Minibinder variants against an O-methyltransferase

The surface this binder covers on its target, an O-methyltransferase, is a largely hydrophobic helix face bordered by neighboring helices and a loop near the end of the target sequence. The binder is a 71-residue helical miniprotein.

Target sequence: MSTIEKWTAVDQYMSDVLIPKDSTLERVLQANAAANLPAHDVSPTQGKFLQLLVQIQGARNILEIGTLGGYSTIWIARGLPSGGQVVTLEANEKHAEIARSNIERANLNDKIEIRTGLALDSLQQIENEKYEPFDFIPH

Starting binder: MTIEERREELREALREAVAANPPNSPEQAAQIIDILRRYGRELSIEDIADVTFEVFPDLDVRVILAELARQ

Predicted structure:
């Protein structure tokens, strides 16, 4: 094995150990594509970064505006500590139904709350409910 | 301070990590992690990700993960 080939094999092993292939997230992307959702999902690398950012921050309460099929939402939720939550706002009922199915497949119903309707209406309801402050500033 | 001003502060801090360290080195990753801890509650998670990949289009997330695990 040449020095270059040895170097490449070590990089691949580290990638496989540190960022394992995830059949659940692959199925989420397939479900989103099959439902003809807009191709606006973050890349897998960007998704992993979101998860790490949640961990770096120790964030517990996260607001996401725009759920689509839930791909980024699942990455974010996987970074949450026990008892943490992400609330994600989605105006399109079809997108929300796809996201609910994907979230159930990922076993994250206890960490992810989808609110449907216009984002401003959902934000008003959250404010009225005395919801815990979010750890990231919403737009 | 406006959102755009906060984004610019993050951008400048991240650019210092580019200037100070070899690309995708453990030292760069450590500096990025430190910066992200300081700025994470001032912007949305999407804004932070956008600015980070704007400054580091070739960022190897595996290096961030490895450094975070080492700490």
């Amino acid at each position: 094995m040449s020095t270059i080939e040895k170097w490449t094999a070590v990089d691949q092993y580290m990638s496989d150990v540190l960022i394992p292939k995830d059949s659940t997230l692959e199925r989420v992307l397939q479900a989103n594509a099959a439902a003809n959702l807009p191709a606006h999902d973050v890349s897998p690398t960007q998704g992993k970064f979101l998860q790490l950012l949640v961990q770096i921050q120790g964030a517990r309460n996260i607001l996401e505006i725009g759920t689509l099929g839930g791909y980024s939402t699942i990455w974010i939720a996987r970074g949450l500590p026990s008892g943490g939550q992400v609330v994600t706002l989605e105006a399109n009922e079809k997108h929300a139904e796809i996201a609910r199915s994907n979230i159930e497949r990922a076993n994250l119903n206890d960490k992810i709350e989808i609110r449907t309707g216009l984002a401003l209406d959902s934000l008003q309801q959250i404010e009225n409910e005395k919801y815990e402050p979010f750890d990231f500033i919403p737009h | 301070m406006t959102i755009e001003e906060r984004r610019e502060e993050l951008r400048e801090a991240l650019r210092e990590a580019v200037a100070a360290n070899p690309p995708n080195s453990p030292e760069q990753a450590a500096q990025i992690i430190d910066i992200l801890r300081r700025y994470g509650r001032e912007l949305s998670i999407e804004d932070i990700a956008d600015v980070t990949f704007e400054v580091f289009p070739d960022l190897d997330v595996r290096v961030i993960l490895a450094e975070l695990a080492r700490q």

All structures and binding changes here come from a model's prediction of each variant's interface, not from measurement. Mutations are always in the binder, and each variant is built on and compared with the parent sequence, the best design up to that point.

Would the variant with proline in place of Glu42 be predicted to bind more weakly than the parent sequence, or more strongly?

Result: Much more weakly, most likely. Either residue at this loop position only grazes target Ile137, but binder Ser44 loses its backbone hydrogen bond to that residue, Arg41 its salt bridge to target Asp135, and Ile33 its contact with target Ile56. In this parent, rigid proline may hold the loop in an unhelpful shape.

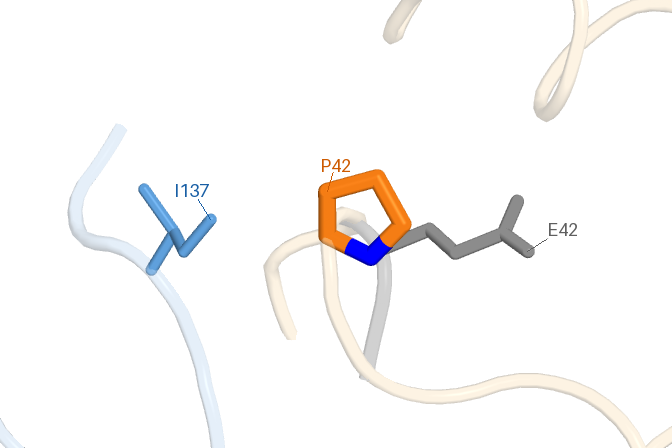
Proline in place of Glu42 near target Ile137, with the old side chain gray, the new one orange and target residues blue. Dashes in these pictures mark polar contacts in a single prediction; the description keeps to bonds found in a majority of the models.

Is it correct to say that alanine in place of Leu65 outperforms the parent in predicted binding?

Result: Correct, and this variant becomes the parent sequence. Leucine on the binder's fourth helix touches target Leu18 and Leu52, whereas alanine reaches only Leu52. Binder Leu36 also loses a backbone hydrogen bond to target Gln57. These losses do not explain the gain.

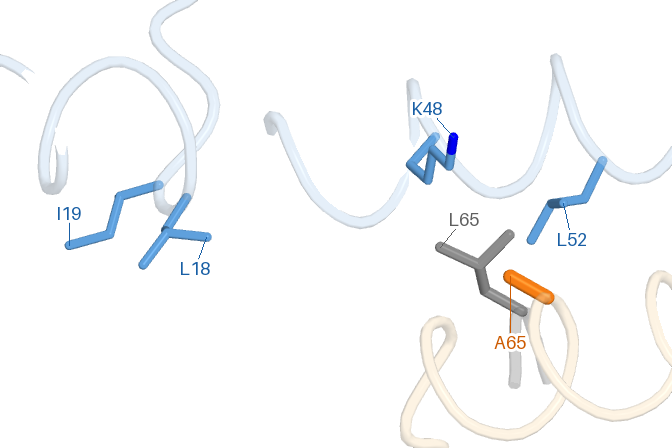
Alanine in place of Leu65, with target Leu18, Ile19, Lys48 and Leu52.

Is isoleucine in place of Arg37, with leucine in place of Ile48, expected to enhance affinity or reduce it?

Result: It is expected to reduce it. Position 37 still touches target Ile56 but gives up hydrogen bonds to target Ile56 and Gln57. Position 48 keeps target Leu53 and loses Phe136, and the binder's Arg41 salt bridge breaks. Either mutation could be responsible.

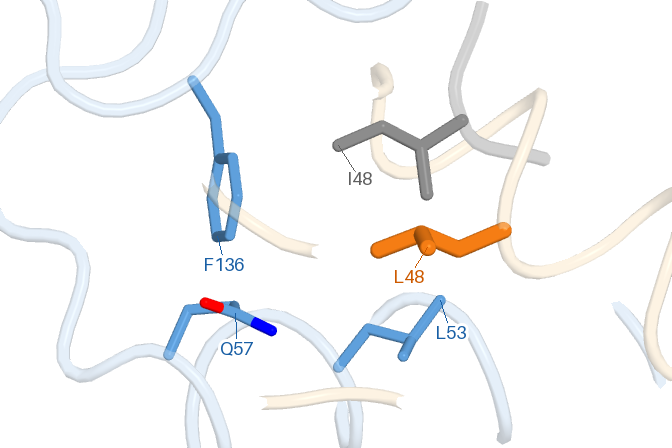
Leucine in place of Ile48, with target Leu53, Gln57 and Phe136.

Is valine in place of Leu68 likely to strengthen binding?

Result: No, it is predicted to be neutral, and the parent stays. Leucine on the fourth helix lies against target Gln55 and Ile56. The shorter valine keeps only Ile56, suggesting that the Gln55 contact adds little.

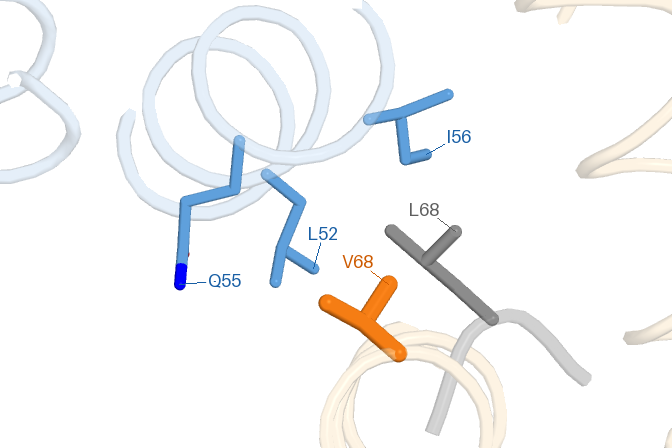
Valine in place of Leu68, with target Leu52, Gln55 and Ile56.

Any binding penalty from arginine in place of Phe53?

Result: Yes, a large predicted penalty. The ring on the binder's third helix rests against target Thr45, Gln46 and Phe49, while arginine merely brushes Gln46. Binder Ile45 also loses target Ile76, and binder Ile48 loses target Phe136. A flexible, charged chain is probably a poor substitute for a flat ring on this patch.

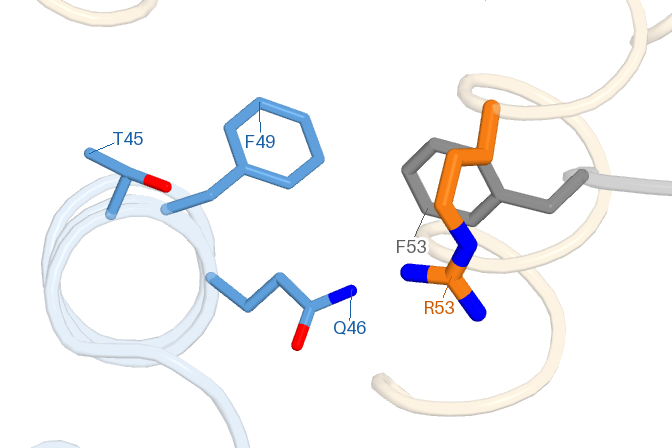
Arginine in place of Phe53, with target Thr45, Gln46 and Phe49.

Would leucine in place of Ile45 make predicted binding weaker or stronger?

Result: Probably neither, so isoleucine stays. It sits among target Leu50, Leu53, Ile76 and Phe136. Leucine trades Leu50 for target Val54 and Ile62, and binder Leu36 and Arg41 gain hydrogen bonds to target Gln57. This hydrophobic pocket seems to accept either shape.

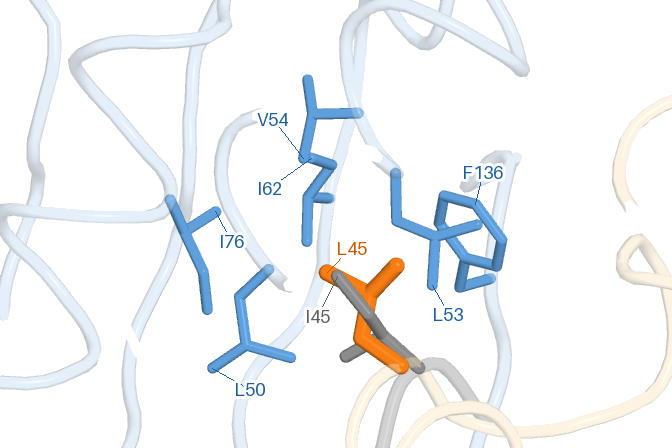
Leucine in place of Ile45, with target Leu50, Leu53, Val54, Ile62, Ile76 and Phe136.

Is it correct to say that serine in place of Gly40 beats the parent in modelled binding?

Result: Incorrect; it underperforms. The loop glycine skims target Gln57, Asp135 and Phe136. Serine settles against Gln57 with a backbone hydrogen bond, but binder Ser44 loses target His139 and binder Ile48 loses target Phe136. The loop may need glycine's backbone freedom.

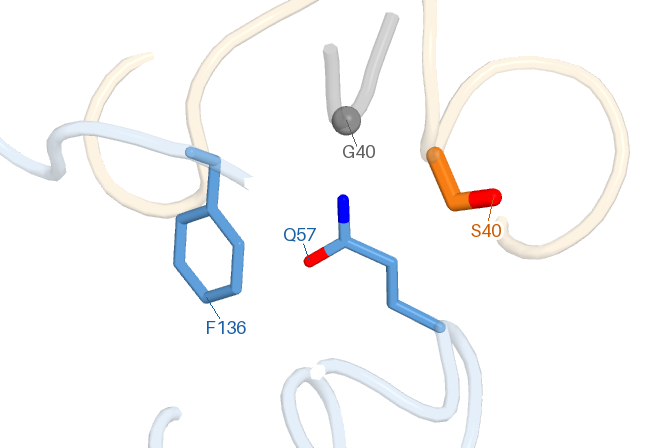
Serine in place of Gly40, with target Gln57 and Phe136.

Is aspartate in place of Glu46 expected to raise affinity or lower it?

Result: It is expected to do neither. Glutamate puts a negative charge near target Glu64, while the shorter aspartate makes only glancing contact with target Leu50. Drawing the charge back without adding packing apparently achieves little.

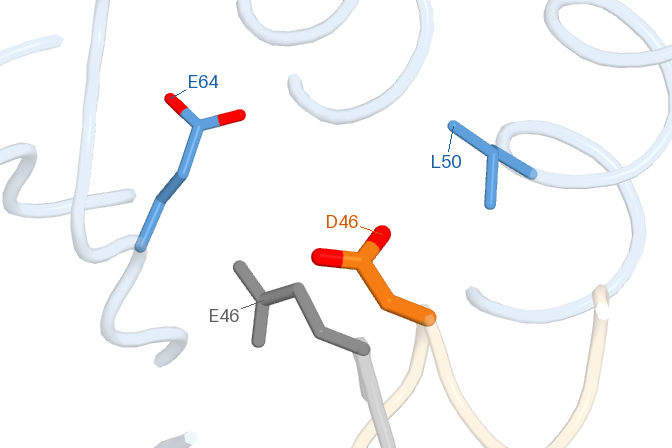
Aspartate in place of Glu46, with target Leu50 and Glu64.

Is tyrosine in place of Glu46, with glutamine in place of Ile48, likely to strengthen binding?

Result: Yes, a gain is predicted, and both mutations enter the parent sequence. Tyrosine removes the like charge beside target Glu64, fits against target Leu50 and Ile76, and hydrogen-bonds to target Glu64 and Ser72. Position 48 keeps target Leu53 and exchanges contact with target Phe136 for a hydrogen bond to target Gln57. The binder's Arg41 salt bridge is lost. Both new side chains plausibly help, but neither is tested alone.

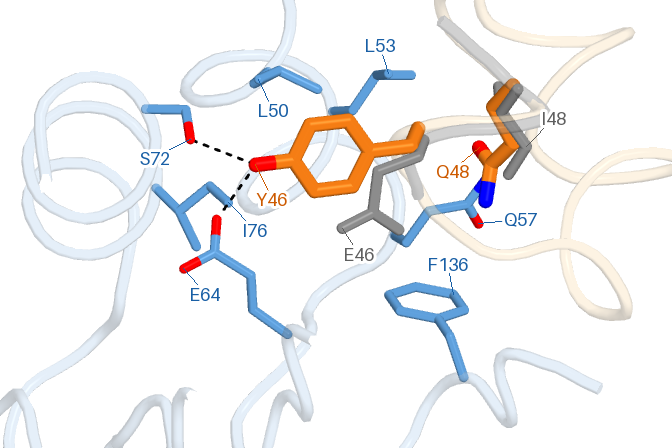
Tyrosine in place of Glu46 and glutamine in place of Ile48, with target Gln57, Glu64 and Ser72 and the old binder laid onto the new pose.

Any binding penalty from threonine in place of Ile3?

Result: None is predicted, and no bonus either. Isoleucine on the first helix leans on target His139, and threonine hardly reaches it, so this contact looks dispensable.

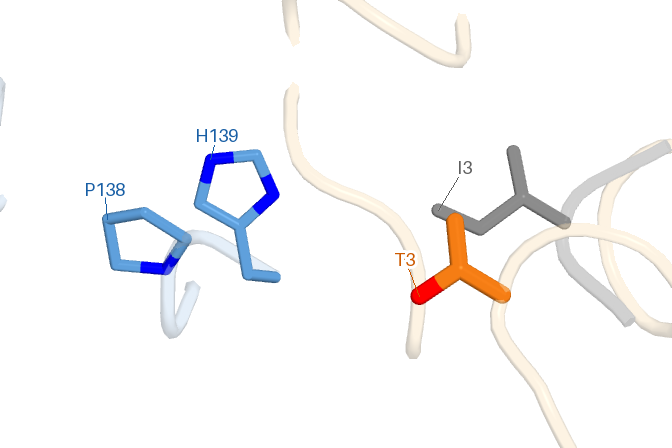
Threonine in place of Ile3, with target Pro138 and His139.

Would threonine in place of Ile3, combined with leucine in place of Ile45, weaken or strengthen predicted binding?

Result: Probably neither; variant and parent are roughly equal. Threonine here keeps the contact with target His139, and leucine swaps target Leu50 for Ile62. Each mutation is also neutral when tried singly.

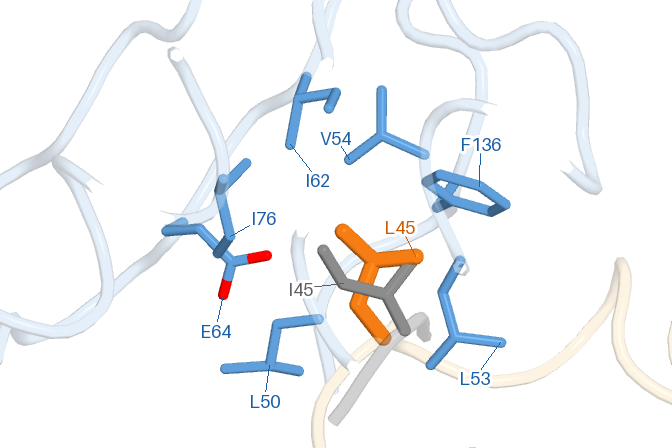
Leucine in place of Ile45, with target Leu50, Leu53, Ile62, Ile76 and Phe136.

Is it correct to say that phenylalanine in place of Leu36, with leucine in place of Ile45, outperforms the parent?

Result: Incorrect; predicted binding is on par. Position 36 keeps target Leu53 and trades Ile56 for Phe49, while position 45 trades target Leu50 for Val54 and Ile62. Binder Arg41 regains its salt bridge, but binder Arg37 loses its hydrogen bond to target Ile56. The gains and losses may cancel.

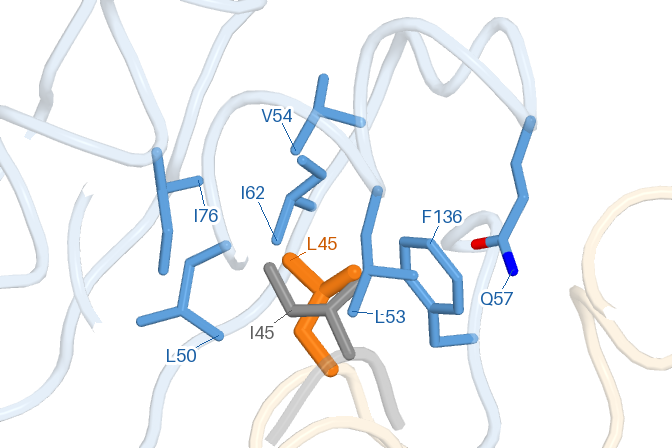
Leucine in place of Ile45, with target Leu50, Val54, Ile62 and Phe136.

Is aspartate in place of Leu43, with histidine in place of Gln48, expected to enhance affinity or reduce it?

Result: A reduction is expected. Histidine keeps the hydrogen bond to target Gln57 but loses contact with target Leu53. Leucine only grazes target Phe136, and aspartate brings a charge to the edge of that ring and target Ile137. Lost packing, a charge near nonpolar groups, or both could be the cause.

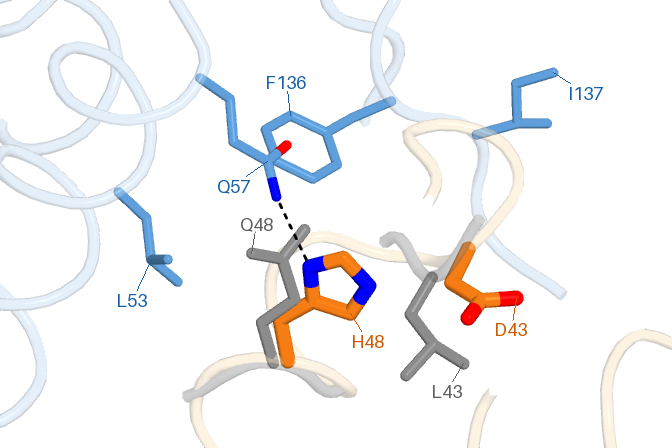
Histidine in place of Gln48 and aspartate in place of Leu43, with target Leu53, Gln57, Phe136 and Ile137.

Is phenylalanine in place of Leu43, with tyrosine in place of Phe53, likely to strengthen binding?

Result: No, the pair is predicted to be neutral. Position 43 remains at the fringe of target Phe136. Tyrosine keeps target Gln46 and Phe49 while losing Trp7 and Thr45, which suggests that an aromatic ring against the first two is what matters.

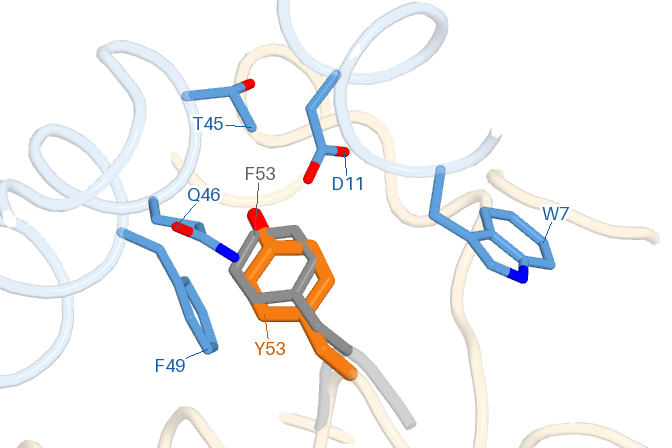
Tyrosine in place of Phe53, with target Trp7, Thr45, Gln46 and Phe49.

Any binding penalty from leucine in place of Ile45 alone in the current parent?

Result: None, and no bonus, in the prediction. Leucine again exchanges target Leu50 for Ile62. Elsewhere, binder Pro57 gains target Trp7 and binder Val61 loses target Thr45. The pocket still appears tolerant.

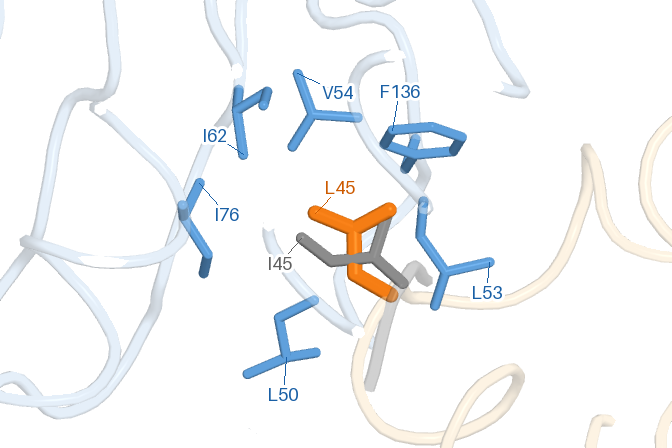
Leucine in place of Ile45, with target Leu50, Leu53, Ile62 and Ile76.

Would the variant with serine in place of Asp60 be predicted to bind more weakly or more strongly?

Result: Far more weakly, most likely. The loop aspartate touches target Leu18, whereas serine finds no lasting partner. The binder shifts, separating its Tyr46 from target Ser72, its Phe53 from target Thr45 and its Leu59 from target Phe49. Aspartate may be organizing the turn into the fourth helix, though the contacts do not establish this.

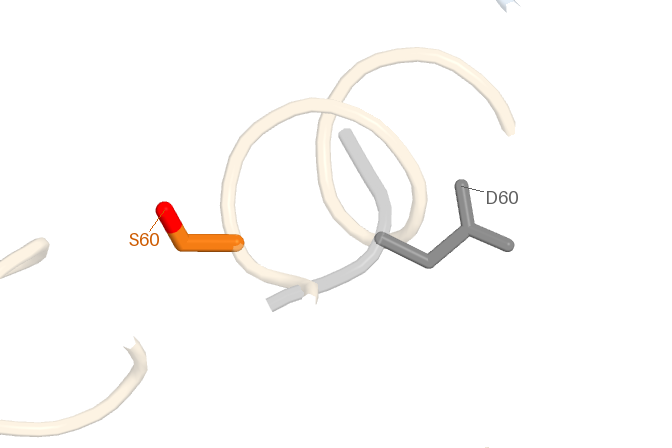
Serine in place of Asp60, with the old binder laid onto the new pose and no target residue near enough to draw.

Is it correct to say that proline in place of Glu42 outperforms the current parent in predicted binding?

Result: Correct, and it joins the parent sequence. Glutamate has no consistent contact here, while proline lies against target Ile137 and forms a backbone-to-backbone hydrogen bond with it. Binder Arg41 regains its salt bridge to target Asp135 and touches target Phe136. The same mutation fares far worse in the starting binder, so the intervening mutations probably change which loop shape fits.

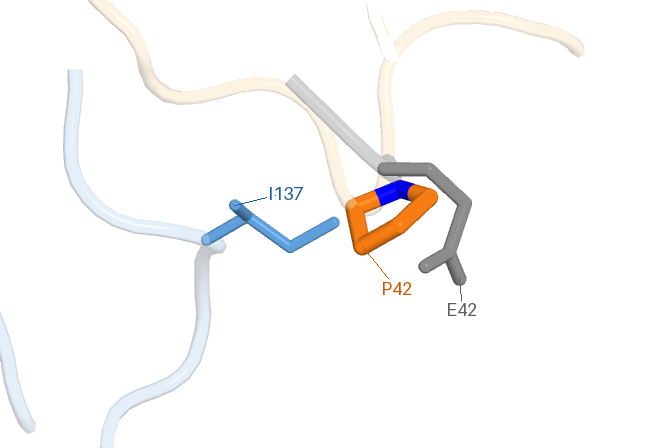
Proline in place of Glu42, with target Ile137.

Is phenylalanine in place of Tyr46 expected to raise affinity or lower it?

Result: Neither is expected, and tyrosine stays. Removing the hydroxyl eliminates hydrogen bonds to target Glu64 and Ser72, but the ring still meets target Leu50, Ile76 and His139 and rests against Glu64. Ring packing seems to matter more than those bonds.

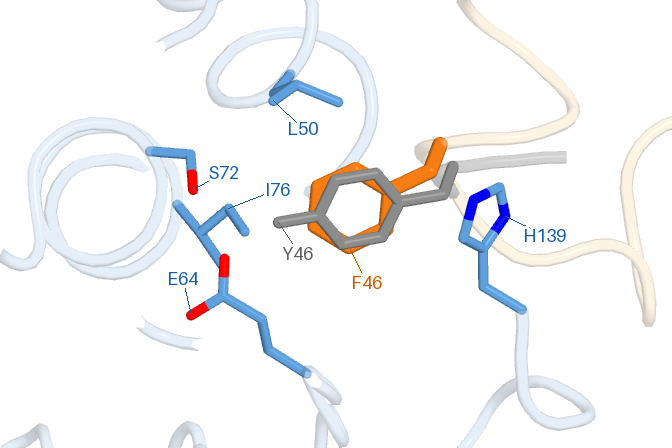
Phenylalanine in place of Tyr46, with target Leu50, Glu64, Ser72, Ile76 and His139.

Is glycine in place of Pro42 likely to strengthen binding?

Result: No, it is predicted to weaken it. Glycine loses both the packing and the backbone hydrogen bond with target Ile137, and binder Arg41 sits less snugly against target Asp135. In this parent, proline's stiffness probably helps hold the loop in position.

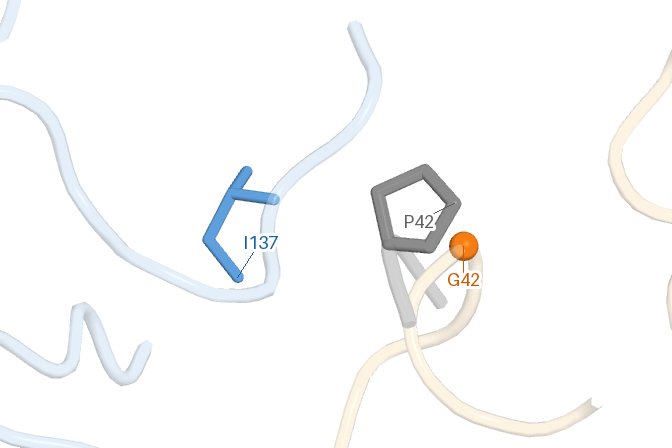
Glycine in place of Pro42, with target Ile137.

The best design overall has proline in place of Glu42, tyrosine in place of Glu46, glutamine in place of Ile48 and alanine in place of Leu65. Its predicted binding is far better than the starting binder's, and its interface is modelled with confidence.

Final binder: MTIEERREELREALREAVAANPPNSPEQAAQIIDILRRYGRPLSIYDQADVTFEVFPDLDVRVIAAELARQ

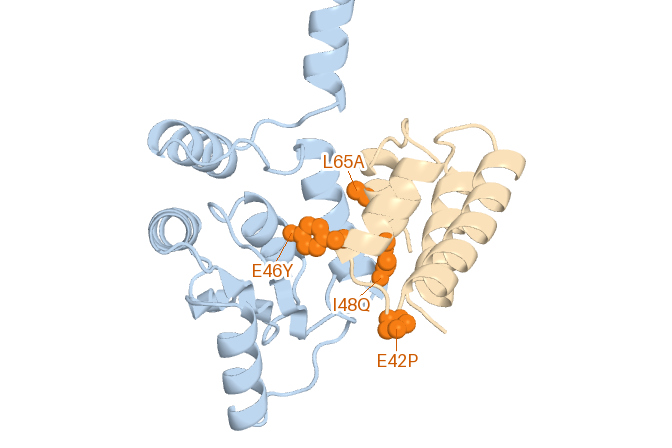
The whole final complex, with the target pale blue, the binder pale orange and side chains that differ from the start as orange spheres.

Against this target, the predictions favor a hydrophobic center with polar contacts at its edge. Binder position 45 takes isoleucine or leucine in the pocket around target Leu53, Ile76 and Phe136. Position 53 suits an aromatic ring against target Gln46 and Phe49. An aromatic at 46, with or without a hydroxyl, is favored in company with glutamine at 48, which reaches target Gln57. Alanine is preferred to leucine at 65, while positions 3 and 68 tolerate smaller residues.

The binder's loops matter too. The predictions favor keeping Gly40 and Asp60, and they favor proline at 42 beside target Ile137 once the other three retained mutations are present, though not in the starting binder. They argue against arginine at 53, serine at 40 or 60, glycine at 42, and the pairings of Ile37 with Leu48 and Asp43 with His48.